Q: What surface of the target does the binder cover?

A: A patch of helices and adjoining loops on a pyridoxamine 5'-phosphate oxidase N-terminal domain-containing protein from Acidobacteriota. All structures and binding effects here are computed, with no experimental measurements behind them.

Q: These are the starting sequences.

Target: MARLPTKMKRFCDEQKLLRLAYVDRQGYPRVMPLWFVRLGEQFIVGTEASSIKWRHLRRRPKVGWVIDGGTQAEGYLGVSFWGTAEPVTDRRLHRRAFRALGMKYFGSTDHPTFLELYAQPESILIRLTPRRFFTWDYTS

Binder: MKYYDAKLGLEVVSVNKVGNEKSYTKSNFLVKYKNGEEVIYSFEELKEHLSEDDFFDVLYDLSQQ

How do they meet?

A: The 65-residue minibinder lays its second helix against the target's Arg91, His94, Arg95 and Arg99. A binder loop and the first helix reach the target's Asp110, Leu115, Glu116 and Ala119. Every substitution is in the binder, and any residue numbered above 65 is the target's. Each round is compared with the parent sequence, the best design so far.

Q: Would the binder be predicted to bind better or worse after changing threonine 25 to arginine?

A: Much better. In the binder's loop, Thr25 rests on the target's Leu115 and hydrogen bonds to Glu116. Arginine keeps the Leu115 contact, reaches Pro112 and forms a salt bridge with Glu116, so its length and charge both seem useful. Arg25 enters the parent sequence.

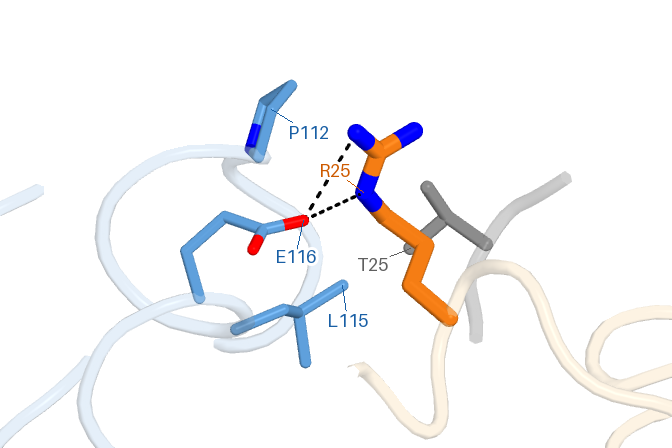
Threonine 25 to arginine, with the old side chain gray, the new one orange, and the target's Pro112, Leu115 and Glu116 blue. Here and below, any dashes link polar atoms that lie close in one sampled model; the text goes by what most predictions agree on, which may be fewer bonds.

Q: Before I order phenylalanine 56 to isoleucine, is it expected to hurt binding?

A: No, it is predicted to help. On the second helix, Phe56 lies against the target's Arg95, Phe98, Arg99 and Thr109. Isoleucine keeps all but Thr109, and the binder's Glu52 settles against Arg99. A smaller hydrophobic side chain may fit more comfortably here. Ile56 is carried forward.

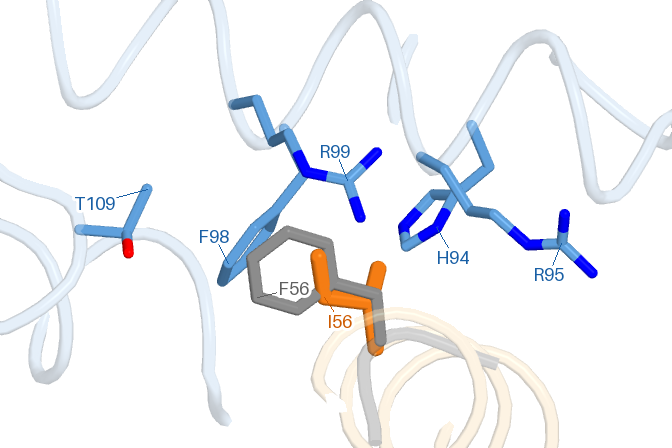
Phenylalanine 56 to isoleucine, with the target's Arg95, Phe98, Arg99 and Thr109.

Q: Say whether serine 23 to arginine raises predicted binding.

A: It doesn't; it lowers it. Ser23, in the loop, hydrogen bonds to the target's Glu116, whereas arginine only grazes it. The binder's Glu52 and Ile56 also lose their packing against Arg99. An opposite charge nearby evidently does not guarantee a salt bridge, and Ser23 stays.

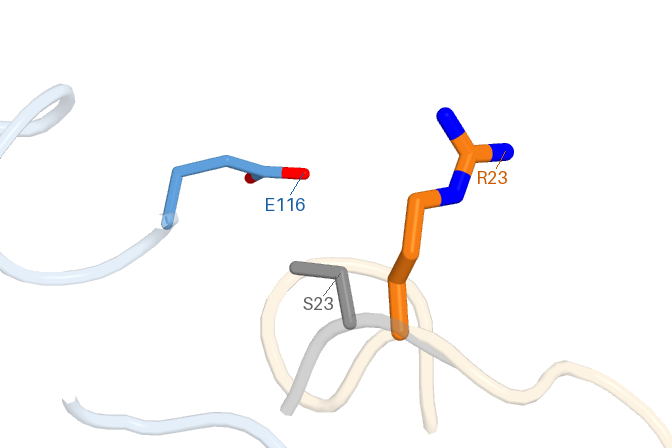
Serine 23 to arginine, with the target's Glu116.

Q: Is modelled binding better or worse after aspartate 57 to glutamate?

A: Much worse. From the second helix, Asp57 leans on the target's Arg91 and forms a salt bridge with Arg95. With glutamate, the model cannot place the binder reliably. The charge is unchanged, so the extra length may be at fault. Asp57 stays.

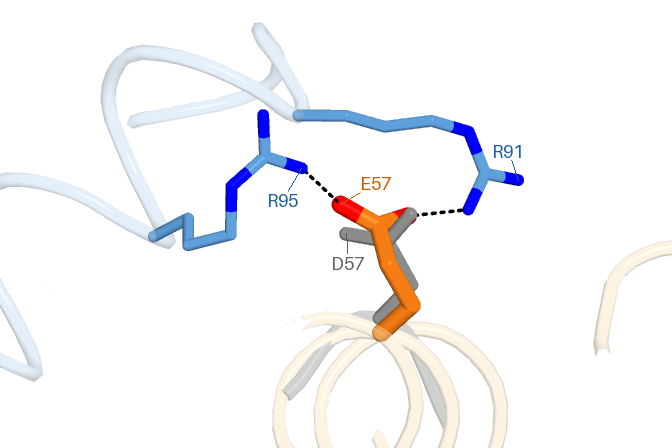
Aspartate 57 to glutamate, with the target's Arg91 and Arg95.

Q: Would tyrosine 60 to tryptophan be expected to hurt?

A: Yes, predicted binding suffers badly. Tyr60, on the second helix, sits against the target's Thr89, Arg91 and His94 and hydrogen bonds to the Thr89 backbone. Tryptophan adds Val88 and Asp90 but loses that bond, while other binder residues loosen on Glu116 and Arg99. The larger ring may sit awkwardly in this parent sequence, which remains unchanged.

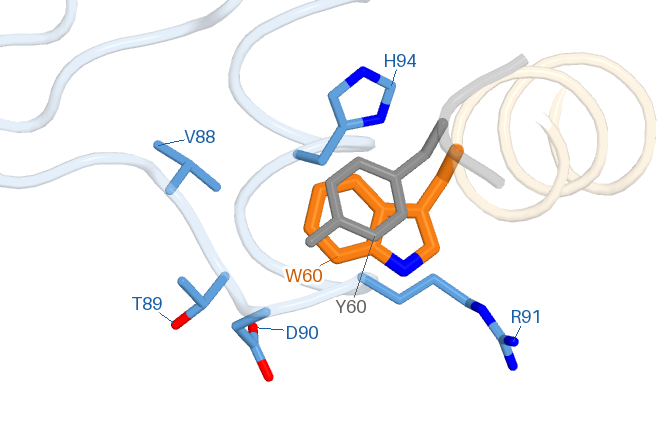
Tyrosine 60 to tryptophan, with the target's Val88, Thr89, Asp90, Arg91 and His94.

Q: Take lysine 2 to arginine, aspartate 53 to glutamate, tyrosine 60 to alanine and glutamine 65 to histidine together. Does computed binding rise?

A: It doesn't; it falls sharply. The binder shifts, and Ala60 meets the target's Arg95 and Phe98 instead of Thr89 and Arg91. Glu53 lacks aspartate's salt bridges to Arg95 and Arg99, Arg2 remains near the like-charged Arg91, and His65 gains backbone bonds to Pro121 and Ser123. No single substitution can be blamed, and none is kept.

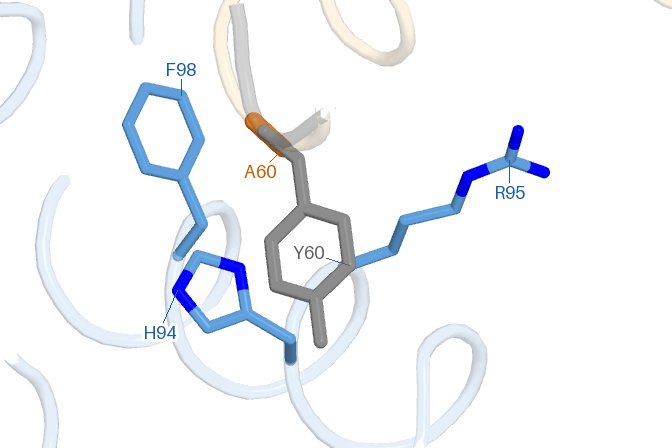
Tyrosine 60 to alanine, with the old binder laid onto the new pose beside the target's His94, Arg95 and Phe98.

Q: Is the prediction better or worse with tyrosine 24 to leucine, arginine 25 to lysine, aspartate 57 to glutamate and serine 63 to isoleucine?

A: Much worse. The original residues hold the target's Pro112-to-Pro121 stretch and its Arg91 and Arg95, but the variant has no dependable placement. Glu57 does this alone and could be enough, leaving the others' effects unclear. The set is dropped.

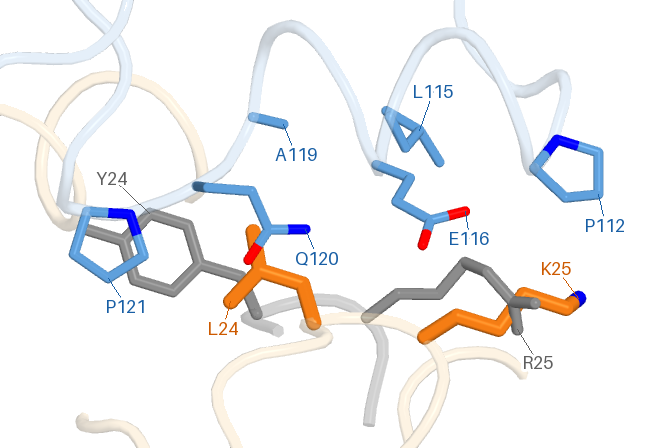
Arginine 25 to lysine and tyrosine 24 to leucine, with the target's Leu115, Glu116, Ala119 and Pro121.

Q: Before serine 63 to alanine goes on the order sheet, does it hurt?

A: Yes, modelled binding suffers. Late in the second helix, Ser63 hydrogen bonds to the target's Gln120 backbone and touches Pro121. Alanine has no hydroxyl and merely brushes Pro121 and Ser123. The lost bond probably matters, and Ser63 is retained.

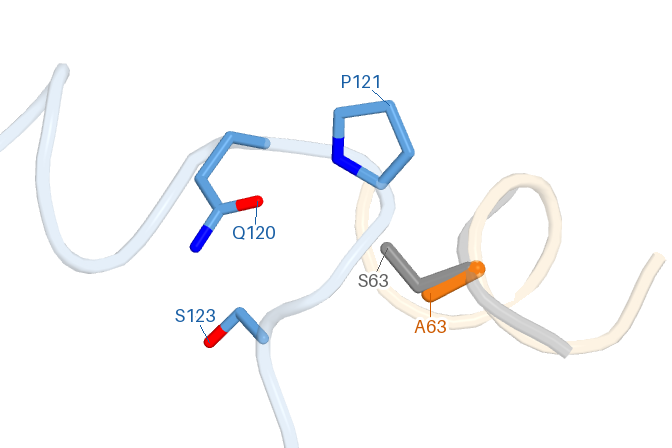
Serine 63 to alanine, with the target's Gln120, Pro121 and Ser123.

Q: Say whether tyrosine 24 to aspartate raises predicted binding.

A: It lowers it greatly. The loop's Tyr24 covers the target's Ala119, Gln120 and Pro121, and with aspartate no trustworthy arrangement emerges. A short, charged side chain is probably a poor cover for this uncharged patch. Tyr24 stays.

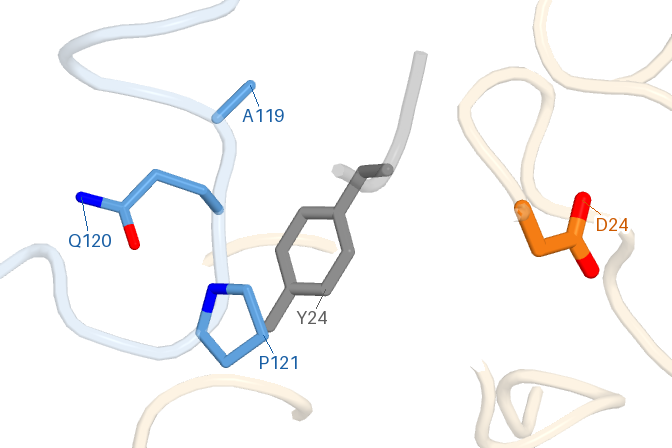
Tyrosine 24 to aspartate, with the variant laid onto the earlier design's pose beside the target's Ala119, Gln120 and Pro121.

Q: And tyrosine 24 to asparagine, better or worse?

A: Worse, the prediction says. Asn24 hydrogen bonds with the target's Ala119 and Gln120, but of tyrosine's packing only Pro121 remains. The binder's Ser23 and Ser63 lose their hydrogen bonds too. Polar contacts apparently cannot replace the ring, so the parent sequence stands.

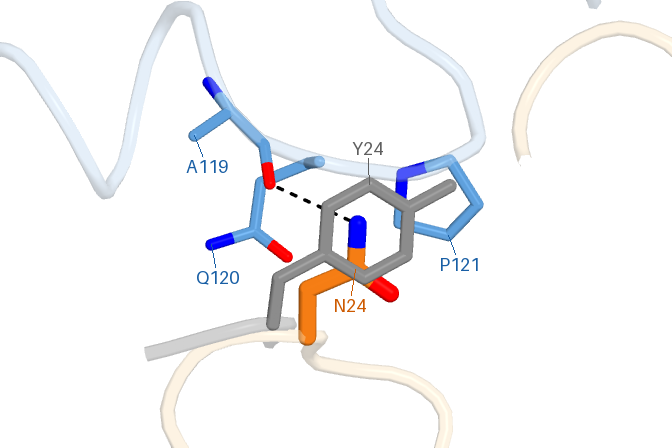
Tyrosine 24 to asparagine, with the target's Ala119, Gln120 and Pro121.

Q: If I order lysine 47 to isoleucine, should I expect it to hurt?

A: Yes, computed binding weakens. Lys47, on the first helix, forms a salt bridge with the target's Asp110. Isoleucine cannot, and it hardly reaches Leu115; the binder's Asp53 also loses its bridge to Arg95. The site seems to suit a long, positive side chain, and Lys47 stays.

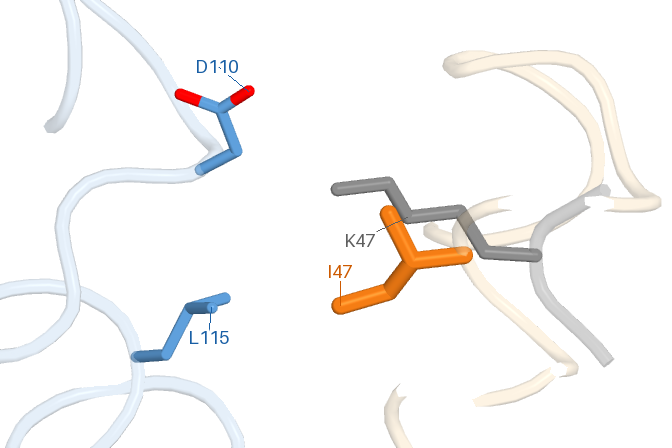
Lysine 47 to isoleucine, with the target's Asp110 and Leu115.

Q: Say whether predicted binding rises with tyrosine 24 to phenylalanine, arginine 25 to threonine, tyrosine 60 to tryptophan and serine 63 to lysine.

A: It does. Phe24 keeps the ring's contacts and adds a hydrogen bond from its backbone to the target's Gln120. Thr25 gives up the salt bridge but hydrogen bonds to Glu116 and Gln120. Trp60 loses the bond to Thr89 while spreading onto Asp90, and Lys63 trades the Gln120 backbone for those of Tyr118 and Ser123.

Earlier rounds favor arginine at 25 and tyrosine at 60, so these preferences seem to depend on the surrounding sequence. No one substitution can take the credit, and all four enter the parent sequence.

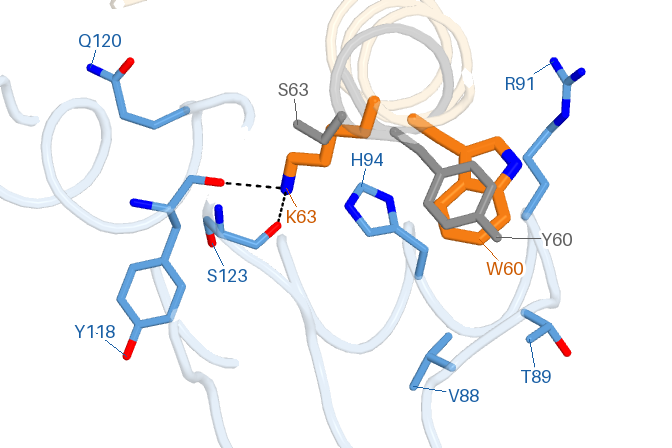
Tyrosine 60 to tryptophan and serine 63 to lysine, with the target's Thr89, Arg91, His94, Tyr118 and Ser123.

Q: Is modelled binding better or worse after lysine 22 to histidine, lysine 47 to isoleucine, phenylalanine 55 to proline and leucine 59 to arginine?

A: Much worse. Lys22 and Phe55 only skim the target, but Lys47 pairs with Asp110, and Leu59 nestles against Phe98 and Ala119. The variant's position is uncertain. Proline could disrupt the second helix, and arginine brings charge to a nonpolar spot, though neither is tested alone. Nothing carries forward.

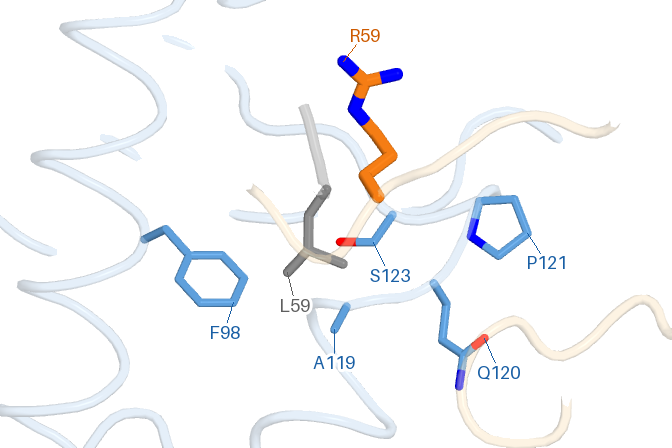
Leucine 59 to arginine, with the variant laid onto the earlier design's pose beside the target's Phe98 and Ala119.

Q: Does leucine 59 to phenylalanine hurt, according to the prediction?

A: Yes, binding is expected to suffer. Phenylalanine keeps the target's Ala119 but loses Phe98, and the binder's Lys47 comes off Leu115. Leucine's branched shape probably fits this gap better than a flat ring, so it stays.

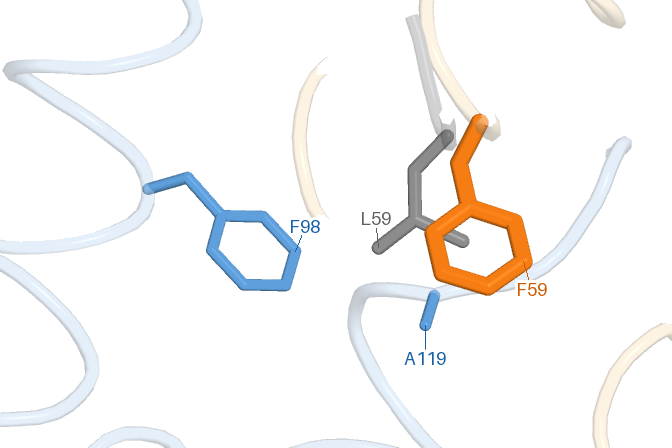
Leucine 59 to phenylalanine, with the target's Phe98 and Ala119.

Q: Say whether serine 27 to alanine raises computed binding.

A: It doesn't; it is about flat. Neither residue at this loop position makes lasting contact with the target, so the hydroxyl seems to matter little. Ser27 remains.

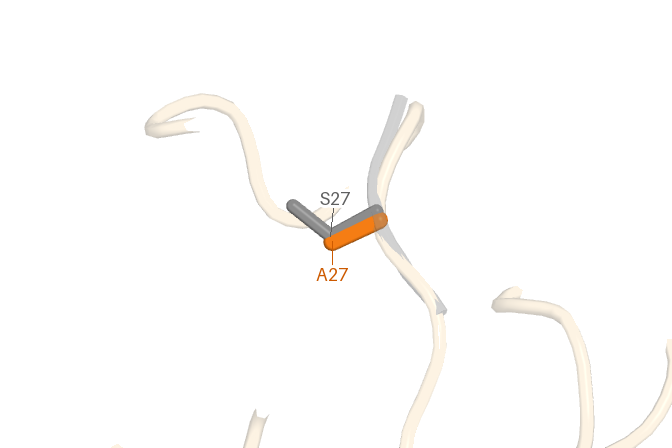
Serine 27 to alanine, with no target residue close enough to be drawn.

Q: Would it bind better or worse after lysine 2 to tyrosine?

A: Neither, it is predicted to be similar. Lys2, on the first strand, lies near the target's positive Arg91. Tyrosine removes that like-charge pairing without making a steady contact, which suggests any repulsion is minor. Lys2 remains.

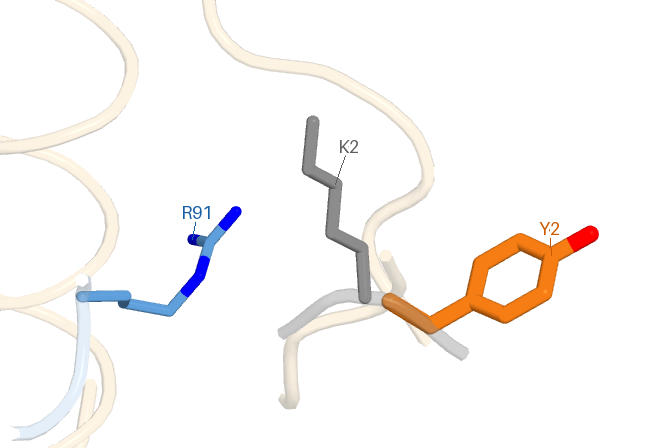
Lysine 2 to tyrosine, with the target's Arg91.

Q: Before I order phenylalanine 24 to tyrosine, does it hurt?

A: No, it is essentially neutral in the model. Both rings cover the target's Ala119, Gln120 and Pro121, with the same backbone bond to Gln120. The hydroxyl appears unimportant, so its removal is unlikely to explain the earlier combined gain. Phe24 stays.

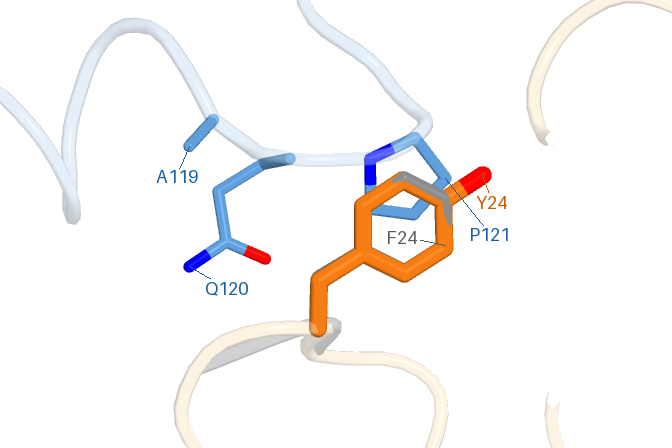
Phenylalanine 24 to tyrosine, with the target's Ala119, Gln120 and Pro121.

Q: Does lysine 63 to histidine raise predicted binding?

A: It doesn't; it lowers it. Histidine keeps the bond to the target's Ser123 backbone and exchanges Tyr118 for the backbones of Gln120 and Pro121. The contacts alone don't explain the drop, though lysine's reach or charge may matter. Lys63 stays.

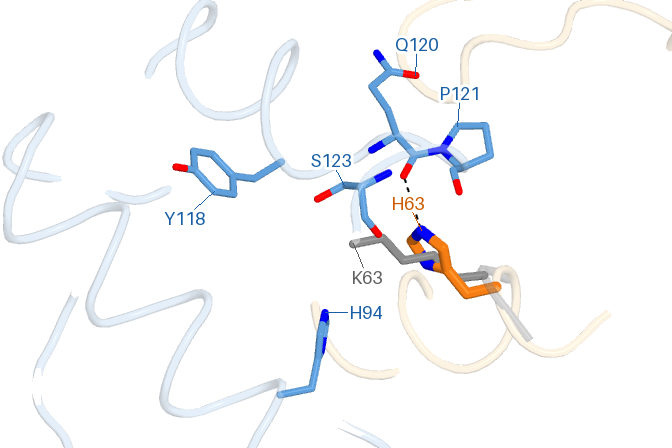
Lysine 63 to histidine, with the target's Tyr118, Gln120, Pro121 and Ser123.

Q: Is the prediction better or worse after phenylalanine 24 to valine?

A: Worse. Valine touches the same target residues, but the binder's Thr25 loses its bond to Gln120 and Phe43 leaves Ala119. A ring may fill the space more fully and support these neighbors. Phe24 is kept.

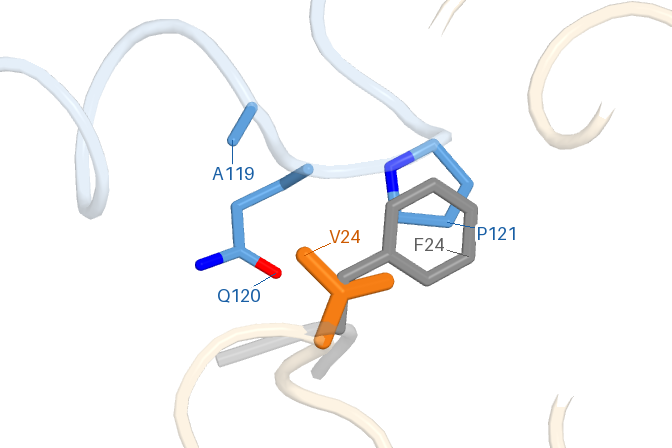
Phenylalanine 24 to valine, with the target's Ala119, Gln120 and Pro121.

Q: Which design comes out best overall?

A: The parent sequence from round twelve, with a confidently modelled interface and far better predicted binding than the start. It carries Phe24, Ile56, Trp60 and Lys63, with position 25 back at threonine.

Final binder: MKYYDAKLGLEVVSVNKVGNEKSFTKSNFLVKYKNGEEVIYSFEELKEHLSEDDFIDVLWDLKQQ

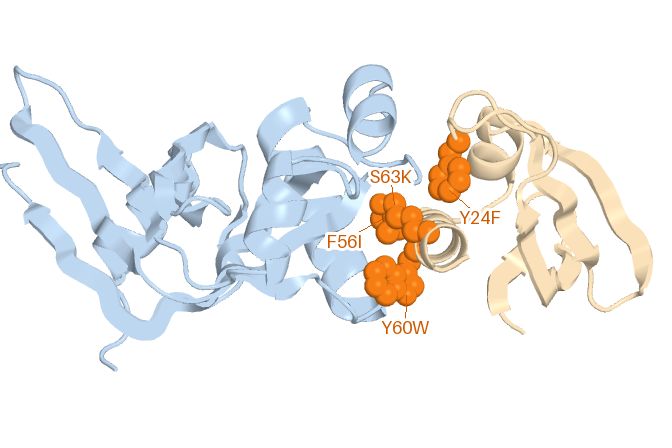
The whole final complex, with the target pale blue, the binder pale orange and side chains that differ from the start as orange spheres.

Q: What does this target want from a binder?

A: The predictions favor an aromatic ring at binder position 24, over the target's Ala119 to Pro121, and branched hydrophobic residues at 56 and 59, against Phe98. Around these, the binder's Glu52, Asp53, Asp57 and Asp61 pair with the target's Arg91, Arg95 and Arg99, while Lys47 meets Asp110.

They also favor a small polar residue at 23, a partner for Glu116 at 25, a large ring at 60, and a side chain at 63 that bonds to target backbone, as serine and lysine do. The choices at 25, 60 and 63 are best judged together, while positions 2 and 27 tolerate the changes tried.

The predictions argue against shrinking the ring at 24, lengthening Asp57, removing the charge at 47, or placing arginine at 23, phenylalanine at 59, or alanine or histidine at 63.